Researcher: The target is the PTS transporter subunit EIIB from Fusobacterium, possibly one domain of it: MKFFKNLFSKLNTEKNLDLDTVGDDMLLVIAKEYIEALGGKENIKNIYSCSTRLRVCLKENKIEKDKLIEKGAKKIIDLDDFNYQIVIGEKAIKLEENINRYLR

The starting nanobody, numbered sequentially along its chain, is: QVQLVESGGGVVQTGDSLMLSCTVSGHTFSKYIVGWFRQTPRKQREFVAAIANRFGYTIYGNSVKGRFTVSRDNAKNMVYLRMNSLKPEDTAVYFCAVPTSYGGSFSDPNSYDYWGQGTQVTVSS

Folding the sequences together gives this model.
């Protein structure tokens, strides 16, 4: 549906999301998007923040990098097939806190 | 142009359950946030609940947590508010609403750009 796609696109699309513009409690929405792009809660072995990055270890190589970029990741660094660094910027710690709310 | 239409309001007794529906039209329904608010005369709109993203993550106001449930049916472009254990204090006009950005807060009515007309819920003693 061309019309519905265009309207939906306005919420996300003319550029990738800038996490600096996201309200603190609305990071909860973005955190869920990150978990799903990492293959879901059960695929995440370990995730934590270091300054401006998320460091993540996955059980299976199911990372959806384009979705992470769309939702405010600046860059994805492949350490190996299961270990990644996701460059976030200033919101990395708060984003990780919200991700861990879902994981616990 | 986004239109929201609430339905399902009515008069019920204390302890009853009621389900409200919100139909969203003119908008891509994989909308990530739909909020429910309620208003009594001479008071500001109170946050009730929100469903936030295509995965169905839900948020509740403290006064309704444990009693109300929000859900969505993406195929029907509908969001539902199931209200259990209703009290006279739940009497209000209920509104659904959508924002156009992530810049606000779920509980702040000013974060929402499009609103329905509202549906009356009256809980008698």
């Amino acid at each position: 549906m061309k019309f519905f796609k265009n309207l939906f696109s306005k919420l996300n699309t003319e550029k990738n999301l800038d996490l600096d513009t996201v309200g603190d409690d609305m990071l909860l929405v973005i955190a869920k998007e990150y978990i799903e792009a990492l293959g879901g809660k059960e695929n995440i072995k370990n995730i934590y923040s270091c300054s401006t990055r998320l460091r993540v270890c996955l059980k299976e190589n199911k990372i959806e990098k384009d979705k992470l970029i769309e939702k405010g990741a600046k860059k994805i660094i492949d350490l190996d097939d299961f270990n990644y660094q996701i460059v976030i910027g200033e919101k990395a710690i708060k984003l990780e806190e919200n991700i861990n709310r879902y994981l616990r | 142009q986004v239109q929201l239409v609430e339905s399902g309001g009515g008069v019920v007794q204390t302890g009853d359950s009621l389900m409200l529906s919100c139909t969203v039209s003119g908008h891509t329904f994989s909308k990530y946030i739909v909020g429910w608010f309620r208003q009594t005369p001479r008071k500001q709109r109170e946050f009730v609940a929100a469903i936030a993203n295509r995965f169905g993550y839900t948020i509740y106001g403290n006064s309704v947590k444990g009693r109300f449930t929000v859900s969505r049916d993406n195929a029907k472009n509908m969001v539902y508010l199931r209200m259990n254990s209703l009290k006279p204090e739940d009497t209000a006009v209920y509104f659904c609403a959508v924002p156009t950005s992530y810049g606000g807060s779920f509980s702040d009515p000013n974060s929402y750009d499009y609103w329905g007309q509202g549906t009356q819920v009256t809980v008698s003693s």

Modeller: All structures and binding effects discussed here are computed, not measured.

Researcher: The first mutant combines T28V in the nanobody's CDR1 with G104A in CDR3. T28 has no steady target contact, while G104 grazes target G23, D25 and M26. What happens?

Modeller: The pair is predicted to impair binding, and no reliable pose emerges. Alanine may crowd the target or restrict a turn that needs glycine, though T28V could also be responsible. The starting design remains the template.

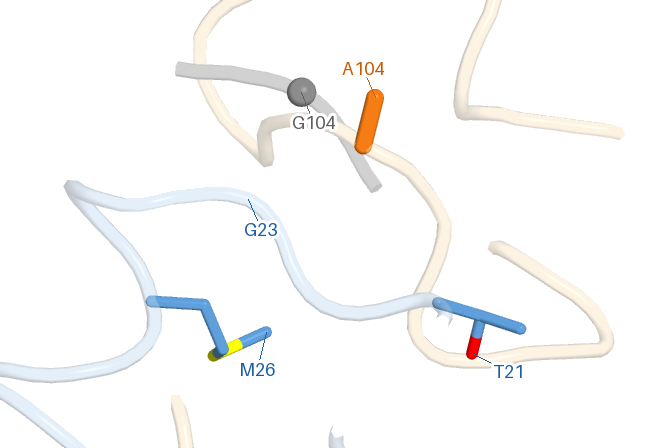
G104A near target T21, G23 and M26, with the old side chain gray, the new one orange and target residues blue. Dashes in these pictures mark polar contacts in a single prediction; only those that persist from model to model count as bonds in the text.

Researcher: What about F106M? This CDR3 phenylalanine rests against target D25, M26 and V29.

Modeller: Predicted affinity is lower, and the nanobody's placement becomes uncertain. Methionine is still hydrophobic, but in this template its flexible chain may not replace the ring's broad packing surface.

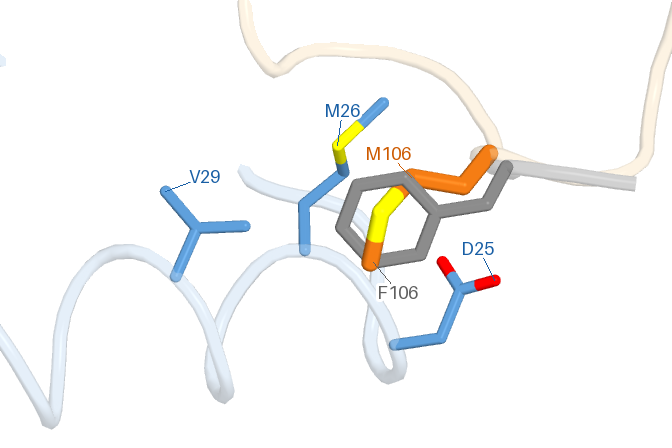
F106M beside target D25, M26 and V29.

Researcher: Next come H27Y and S105D. H27 in CDR1 makes no lasting contact, and S105 in CDR3 hydrogen-bonds to target D25.

Modeller: Together they are predicted to be damaging, with no dependable pose. Aspartate would put a negative charge beside D25 in place of a hydrogen-bond donor. Repulsion is plausible, but the edits aren't separated.

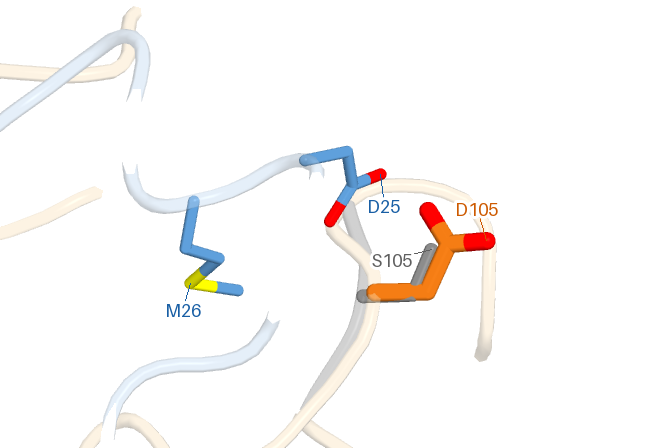
S105D overlaid on the template's pose, near target D25 and M26.

Researcher: And S30M, at a CDR1 serine that doesn't engage the target?

Modeller: It is predicted to be tolerated. M30 stays out of contact too, which probably explains the indifference. Elsewhere, binder Y57 picks up target R101, and binder Y102 loses target L17 and M26. The edit isn't kept.

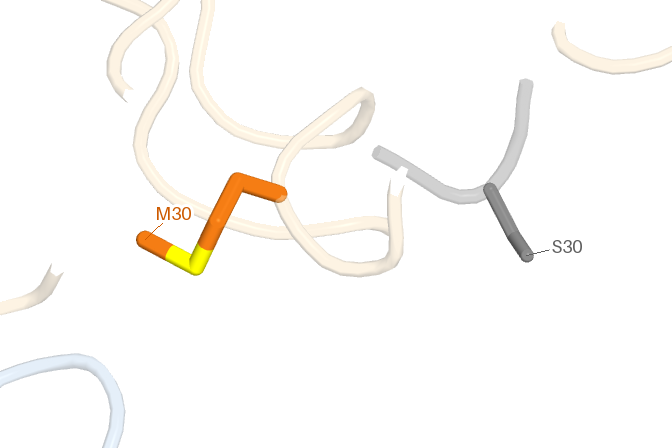
S30M, with the old binder overlaid on the new pose and no target residue close enough to draw.

Researcher: Suppose we pair G26D with A52G. G26 in CDR1 has no stable contact, and A52 in CDR2 just brushes target V29.

Modeller: That is predicted to destabilize the complex, leaving its arrangement unresolved. A52G removes a methyl group near a hydrophobic residue, while G26D may strain a loop accustomed to glycine. Either could matter.

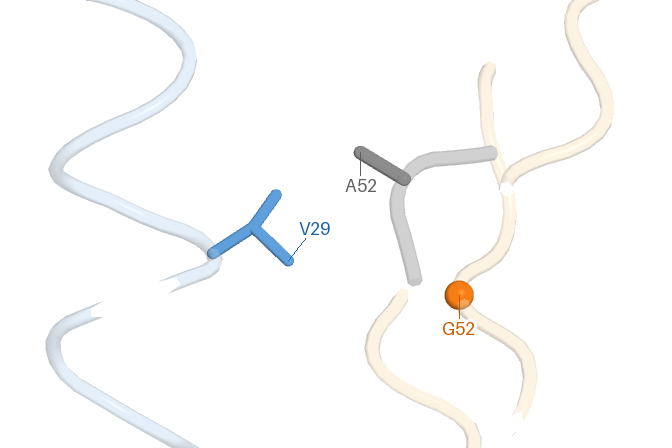
A52G next to target V29.

Researcher: How do F55W and S101M fare? F55 in CDR2 lies against target K32, E33 and E36, and S101 in CDR3 only skims target M26.

Modeller: This mutant is predicted to impair binding, and it has no trustworthy pose. Both side chains grow, so crowding at either site is possible.

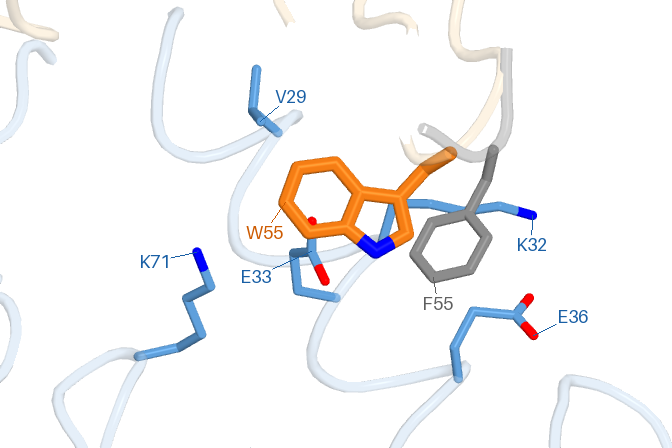
F55W overlaid on the template's pose, among target V29, K32, E33, E36 and K71.

Researcher: Now take S30G with Y57V. Binder S30 has no steady partner, while Y57 in CDR2 touches the target's L28 and Y102.

Modeller: Predicted affinity is essentially unchanged, although the pose shifts. G30 makes no contact, and V57 meets target L28, V29 and K32. Binder A52 and N53 gain target V29, and a backbone hydrogen bond to target G23 passes from binder Y102 to G104. Binder Y102 also loses target V22 and M26. Gains and losses seem to cancel, and the template stays.

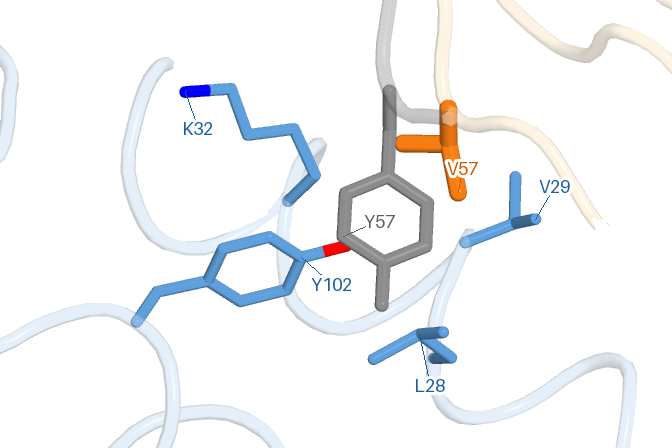
Y57V with target L28, V29, K32 and Y102.

Researcher: What does T28I do, given that binder T28 has no regular contact?

Modeller: It is predicted to be neutral and isn't adopted. Binder Y102 loses target L17, while I28 finds no partner, so its extra hydrophobic surface apparently goes unused.

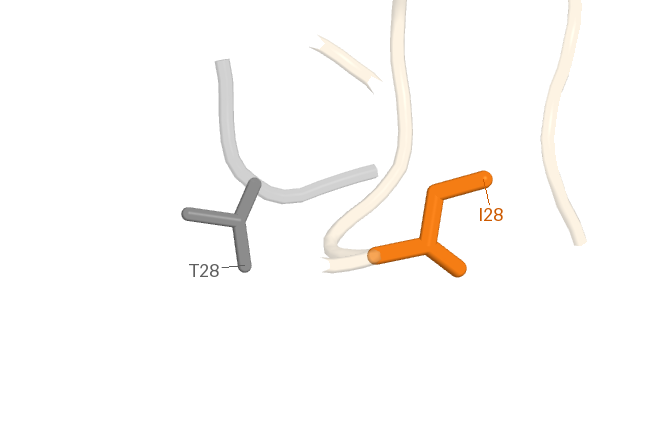
T28I, with the old binder overlaid on the new pose and no target residue within drawing range.

Researcher: And Y57R, replacing the tyrosine that leans on target L28 and Y102?

Modeller: Arginine is predicted to be damaging, and no clear pose forms. A long, positive side chain probably suits neither hydrophobic L28 nor the nearby target K32.

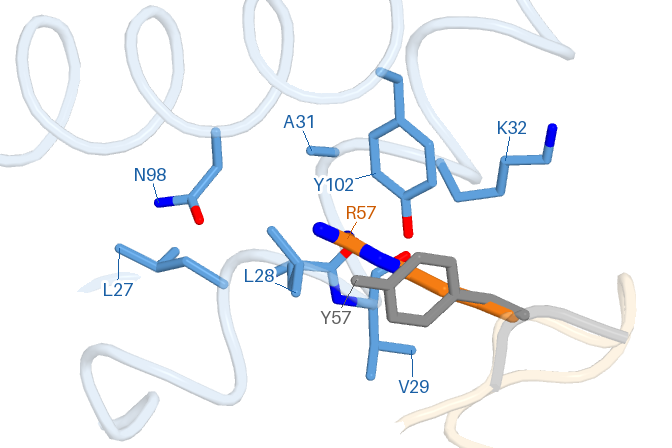
Y57R overlaid on the template's pose, near target L28, V29, K32 and Y102.

Researcher: Consider Y102W with F106W. Binder Y102, in CDR3, contacts target L17, V22, M26, V29 and I30, and shares a backbone hydrogen bond with G23. Binder F106 covers target D25, M26 and V29.

Modeller: Predicted affinity is lower, without a credible pose. Two bulky indoles may be too much around target M26 and V29, though I can't single out either.

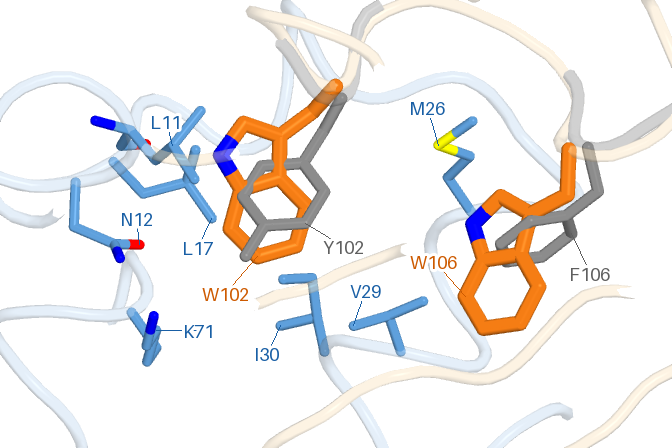
Y102W and F106W overlaid on the template's pose, near target L17, M26, V29 and I30.

Researcher: What about S105G, at the serine that hydrogen-bonds to target D25?

Modeller: It is predicted to destabilize the complex, and the pose is uncertain. Glycine removes the hydroxyl and loosens the backbone. Along with the S105D mutant, this suggests that a hydrogen-bond donor facing D25 is valuable.

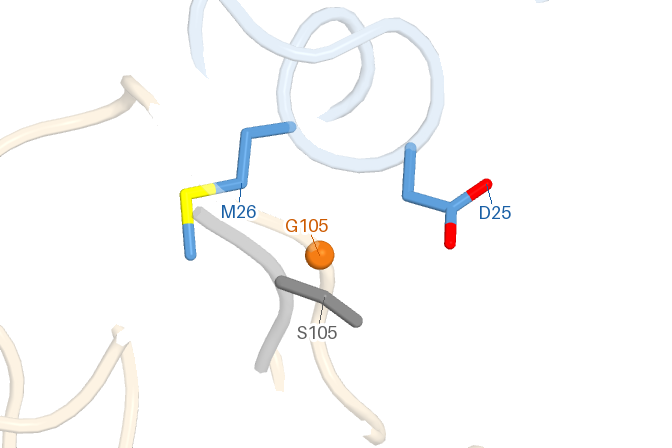
S105G beside target D25 and M26.

Researcher: Next, Y57I comes with F106M. Binder Y57 touches target L28 and Y102, and F106 touches target D25, M26 and V29.

Modeller: This pair is predicted to improve binding greatly, and the mutant becomes the template. The pose shifts, with I57 against target V29 and K32. M106 keeps the phenylalanine's partners and adds a hydrogen bond from its backbone to D25. Binder R54 gains a salt bridge to target E36, F55 reaches target V29, and I59 reaches target D25. Binder Y102 gives up target V22 and the backbone bond to G23.

Researcher: How does that square with F106M alone?

Modeller: Alone it is predicted to be damaging, so its effect may depend on context. A compact isoleucine might let the nanobody settle into a position that suits methionine. Y57I never appears alone, so the credit belongs to the pair.

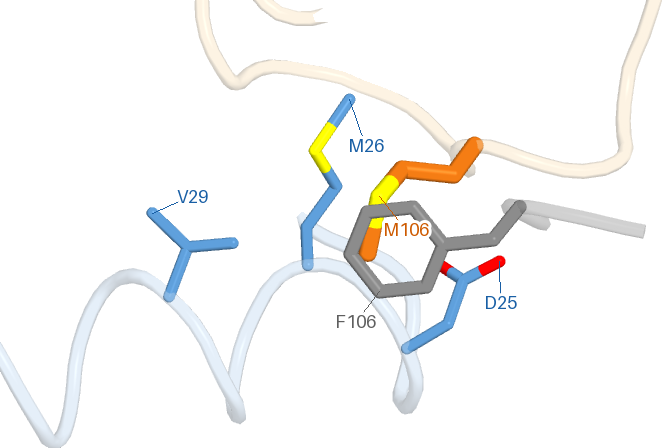
F106M against target D25, M26 and V29.

Researcher: On that template, what do F55L and I57T do? F55 contacts target V29, K32, E33 and E36, and I57 contacts V29 and K32.

Modeller: They are predicted to be severely damaging, with no reliable placement. Leucine offers less surface than the ring, and threonine is smaller and more polar than isoleucine. Together they probably weaken the packing over V29 and the nonpolar stem of K32.

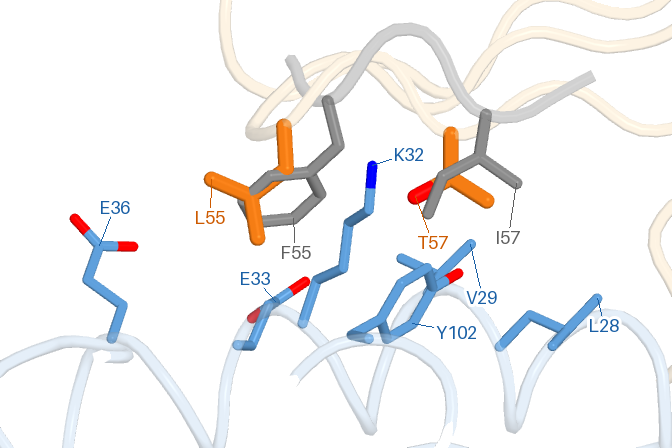
F55L and I57T near target L28, V29, K32, E33 and E36.

Researcher: And Y102F? The binder's tyrosine now sits against target L17, V29, I30 and E33, and hydrogen-bonds to E33.

Modeller: Phenylalanine is predicted to be tolerated. It contacts target L17, M26, V29, I30 and K71, while the hydrogen bond disappears, as does binder R54's salt bridge to target E36. The ring seems to matter more than the hydroxyl. The template keeps tyrosine.

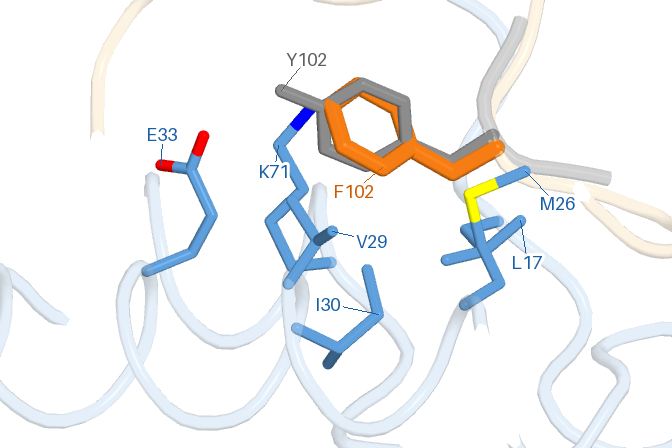
Y102F among target L17, M26, V29, I30, E33 and K71.

Researcher: How about I57V with I59T, both in CDR2? I57 rests on target V29 and K32, and I59 on target D25.

Modeller: Predicted affinity is much lower, and the pose is unresolved. Both edits trim nonpolar surface that this template may rely on. Valine appears in a neutral mutant of the starting design, so I can't assume it is the culprit.

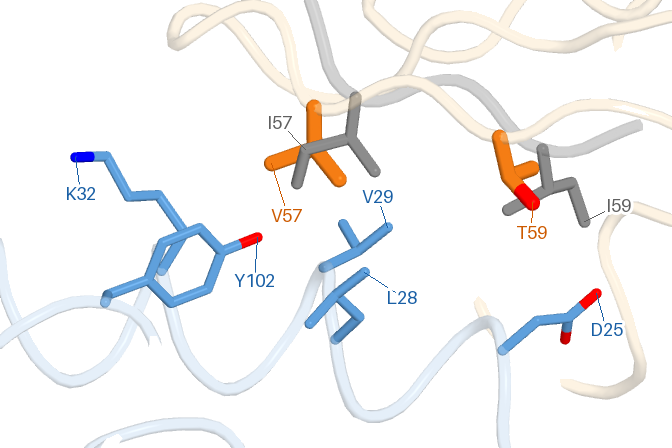
I57V and I59T near target D25, L28, V29 and K32.

Researcher: Then there's R54Y with M106W. R54 in CDR2 forms salt bridges with target E33 and E36. M106 contacts target D25, M26 and V29, with its backbone bonded to D25.

Modeller: The combination is predicted to impair binding sharply, and no convincing pose remains. Tyrosine cannot balance the glutamates' charge, and tryptophan may overfill its site. Both mutants with W106 fare worse, but each carries another edit.

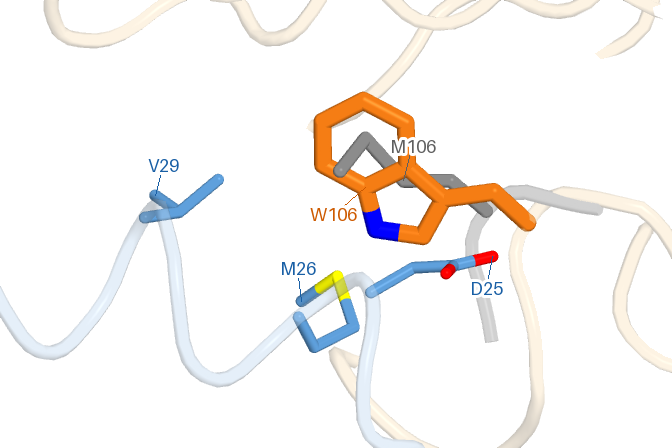
M106W beside target D25, M26 and V29.

Researcher: What about P99A, at a CDR3 proline with no steady target contact?

Modeller: It is predicted to be advantageous, and it is kept. A99 doesn't engage the target either, so its contacts don't explain the gain. Removing proline's backbone constraint might help CDR3 settle.

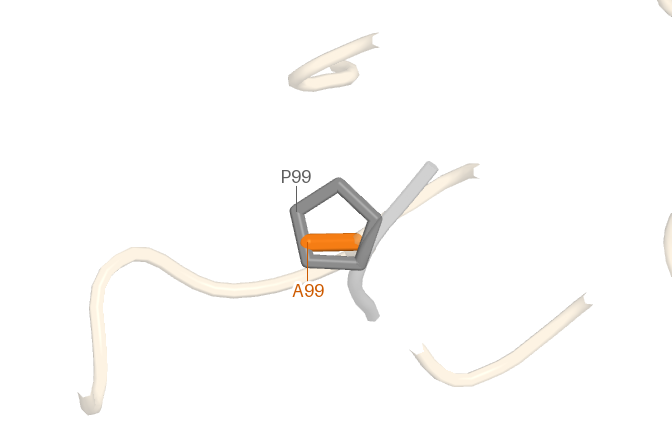
P99A, with no target residue near enough to be shown.

Researcher: Which design is best overall?

Modeller: The one carrying Y57I, P99A and F106M. Its predicted binding is far better than the starting design's, with moderate confidence in the modelled interface. Its sequence is: QVQLVESGGGVVQTGDSLMLSCTVSGHTFSKYIVGWFRQTPRKQREFVAAIANRFGITIYGNSVKGRFTVSRDNAKNMVYLRMNSLKPEDTAVYFCAVATSYGGSMSDPNSYDYWGQGTQVTVSS

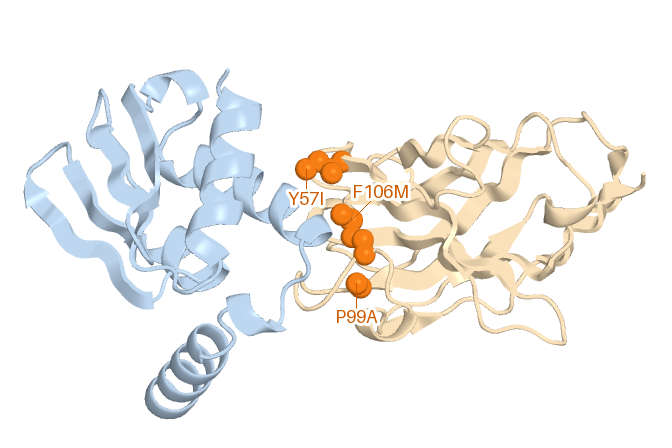
The whole final complex, with the target pale blue, the binder pale orange and side chains that differ from the start as orange spheres.

Researcher: So what does this target want from a binder?

Modeller: The predictions favor hydrophobic cover over the helical face around target M26 and V29, with polar partners at either end. On the binder, that means an aromatic ring at 102, tyrosine or phenylalanine, reaching target L17 and I30. It also means F55 over target V29, K32 and E33, and I57 paired with M106. Binder I33, A52 and I59 round out the packing.

At one end, binder R54 supplies positive charge for target E33 and E36. At the other, target D25 takes hydrogen bonds from binder S105 and the backbone of M106 and S107, while binder G104 bonds backbone to backbone with target T21 and G23. Behind these contacts, alanine is favored over proline at binder position 99.

The predictions argue against arginine at 57, losing the hydroxyl at 105, and introducing M106 alone. Less certainly, because the edits come in pairs, they discourage tryptophan at 55, 102 or 106, negative charge beside target D25, and trimming CDR2's hydrophobic side chains once I57 and M106 are in place. Larger hydrophobic residues at binder positions 28 and 30 bring no predicted gain.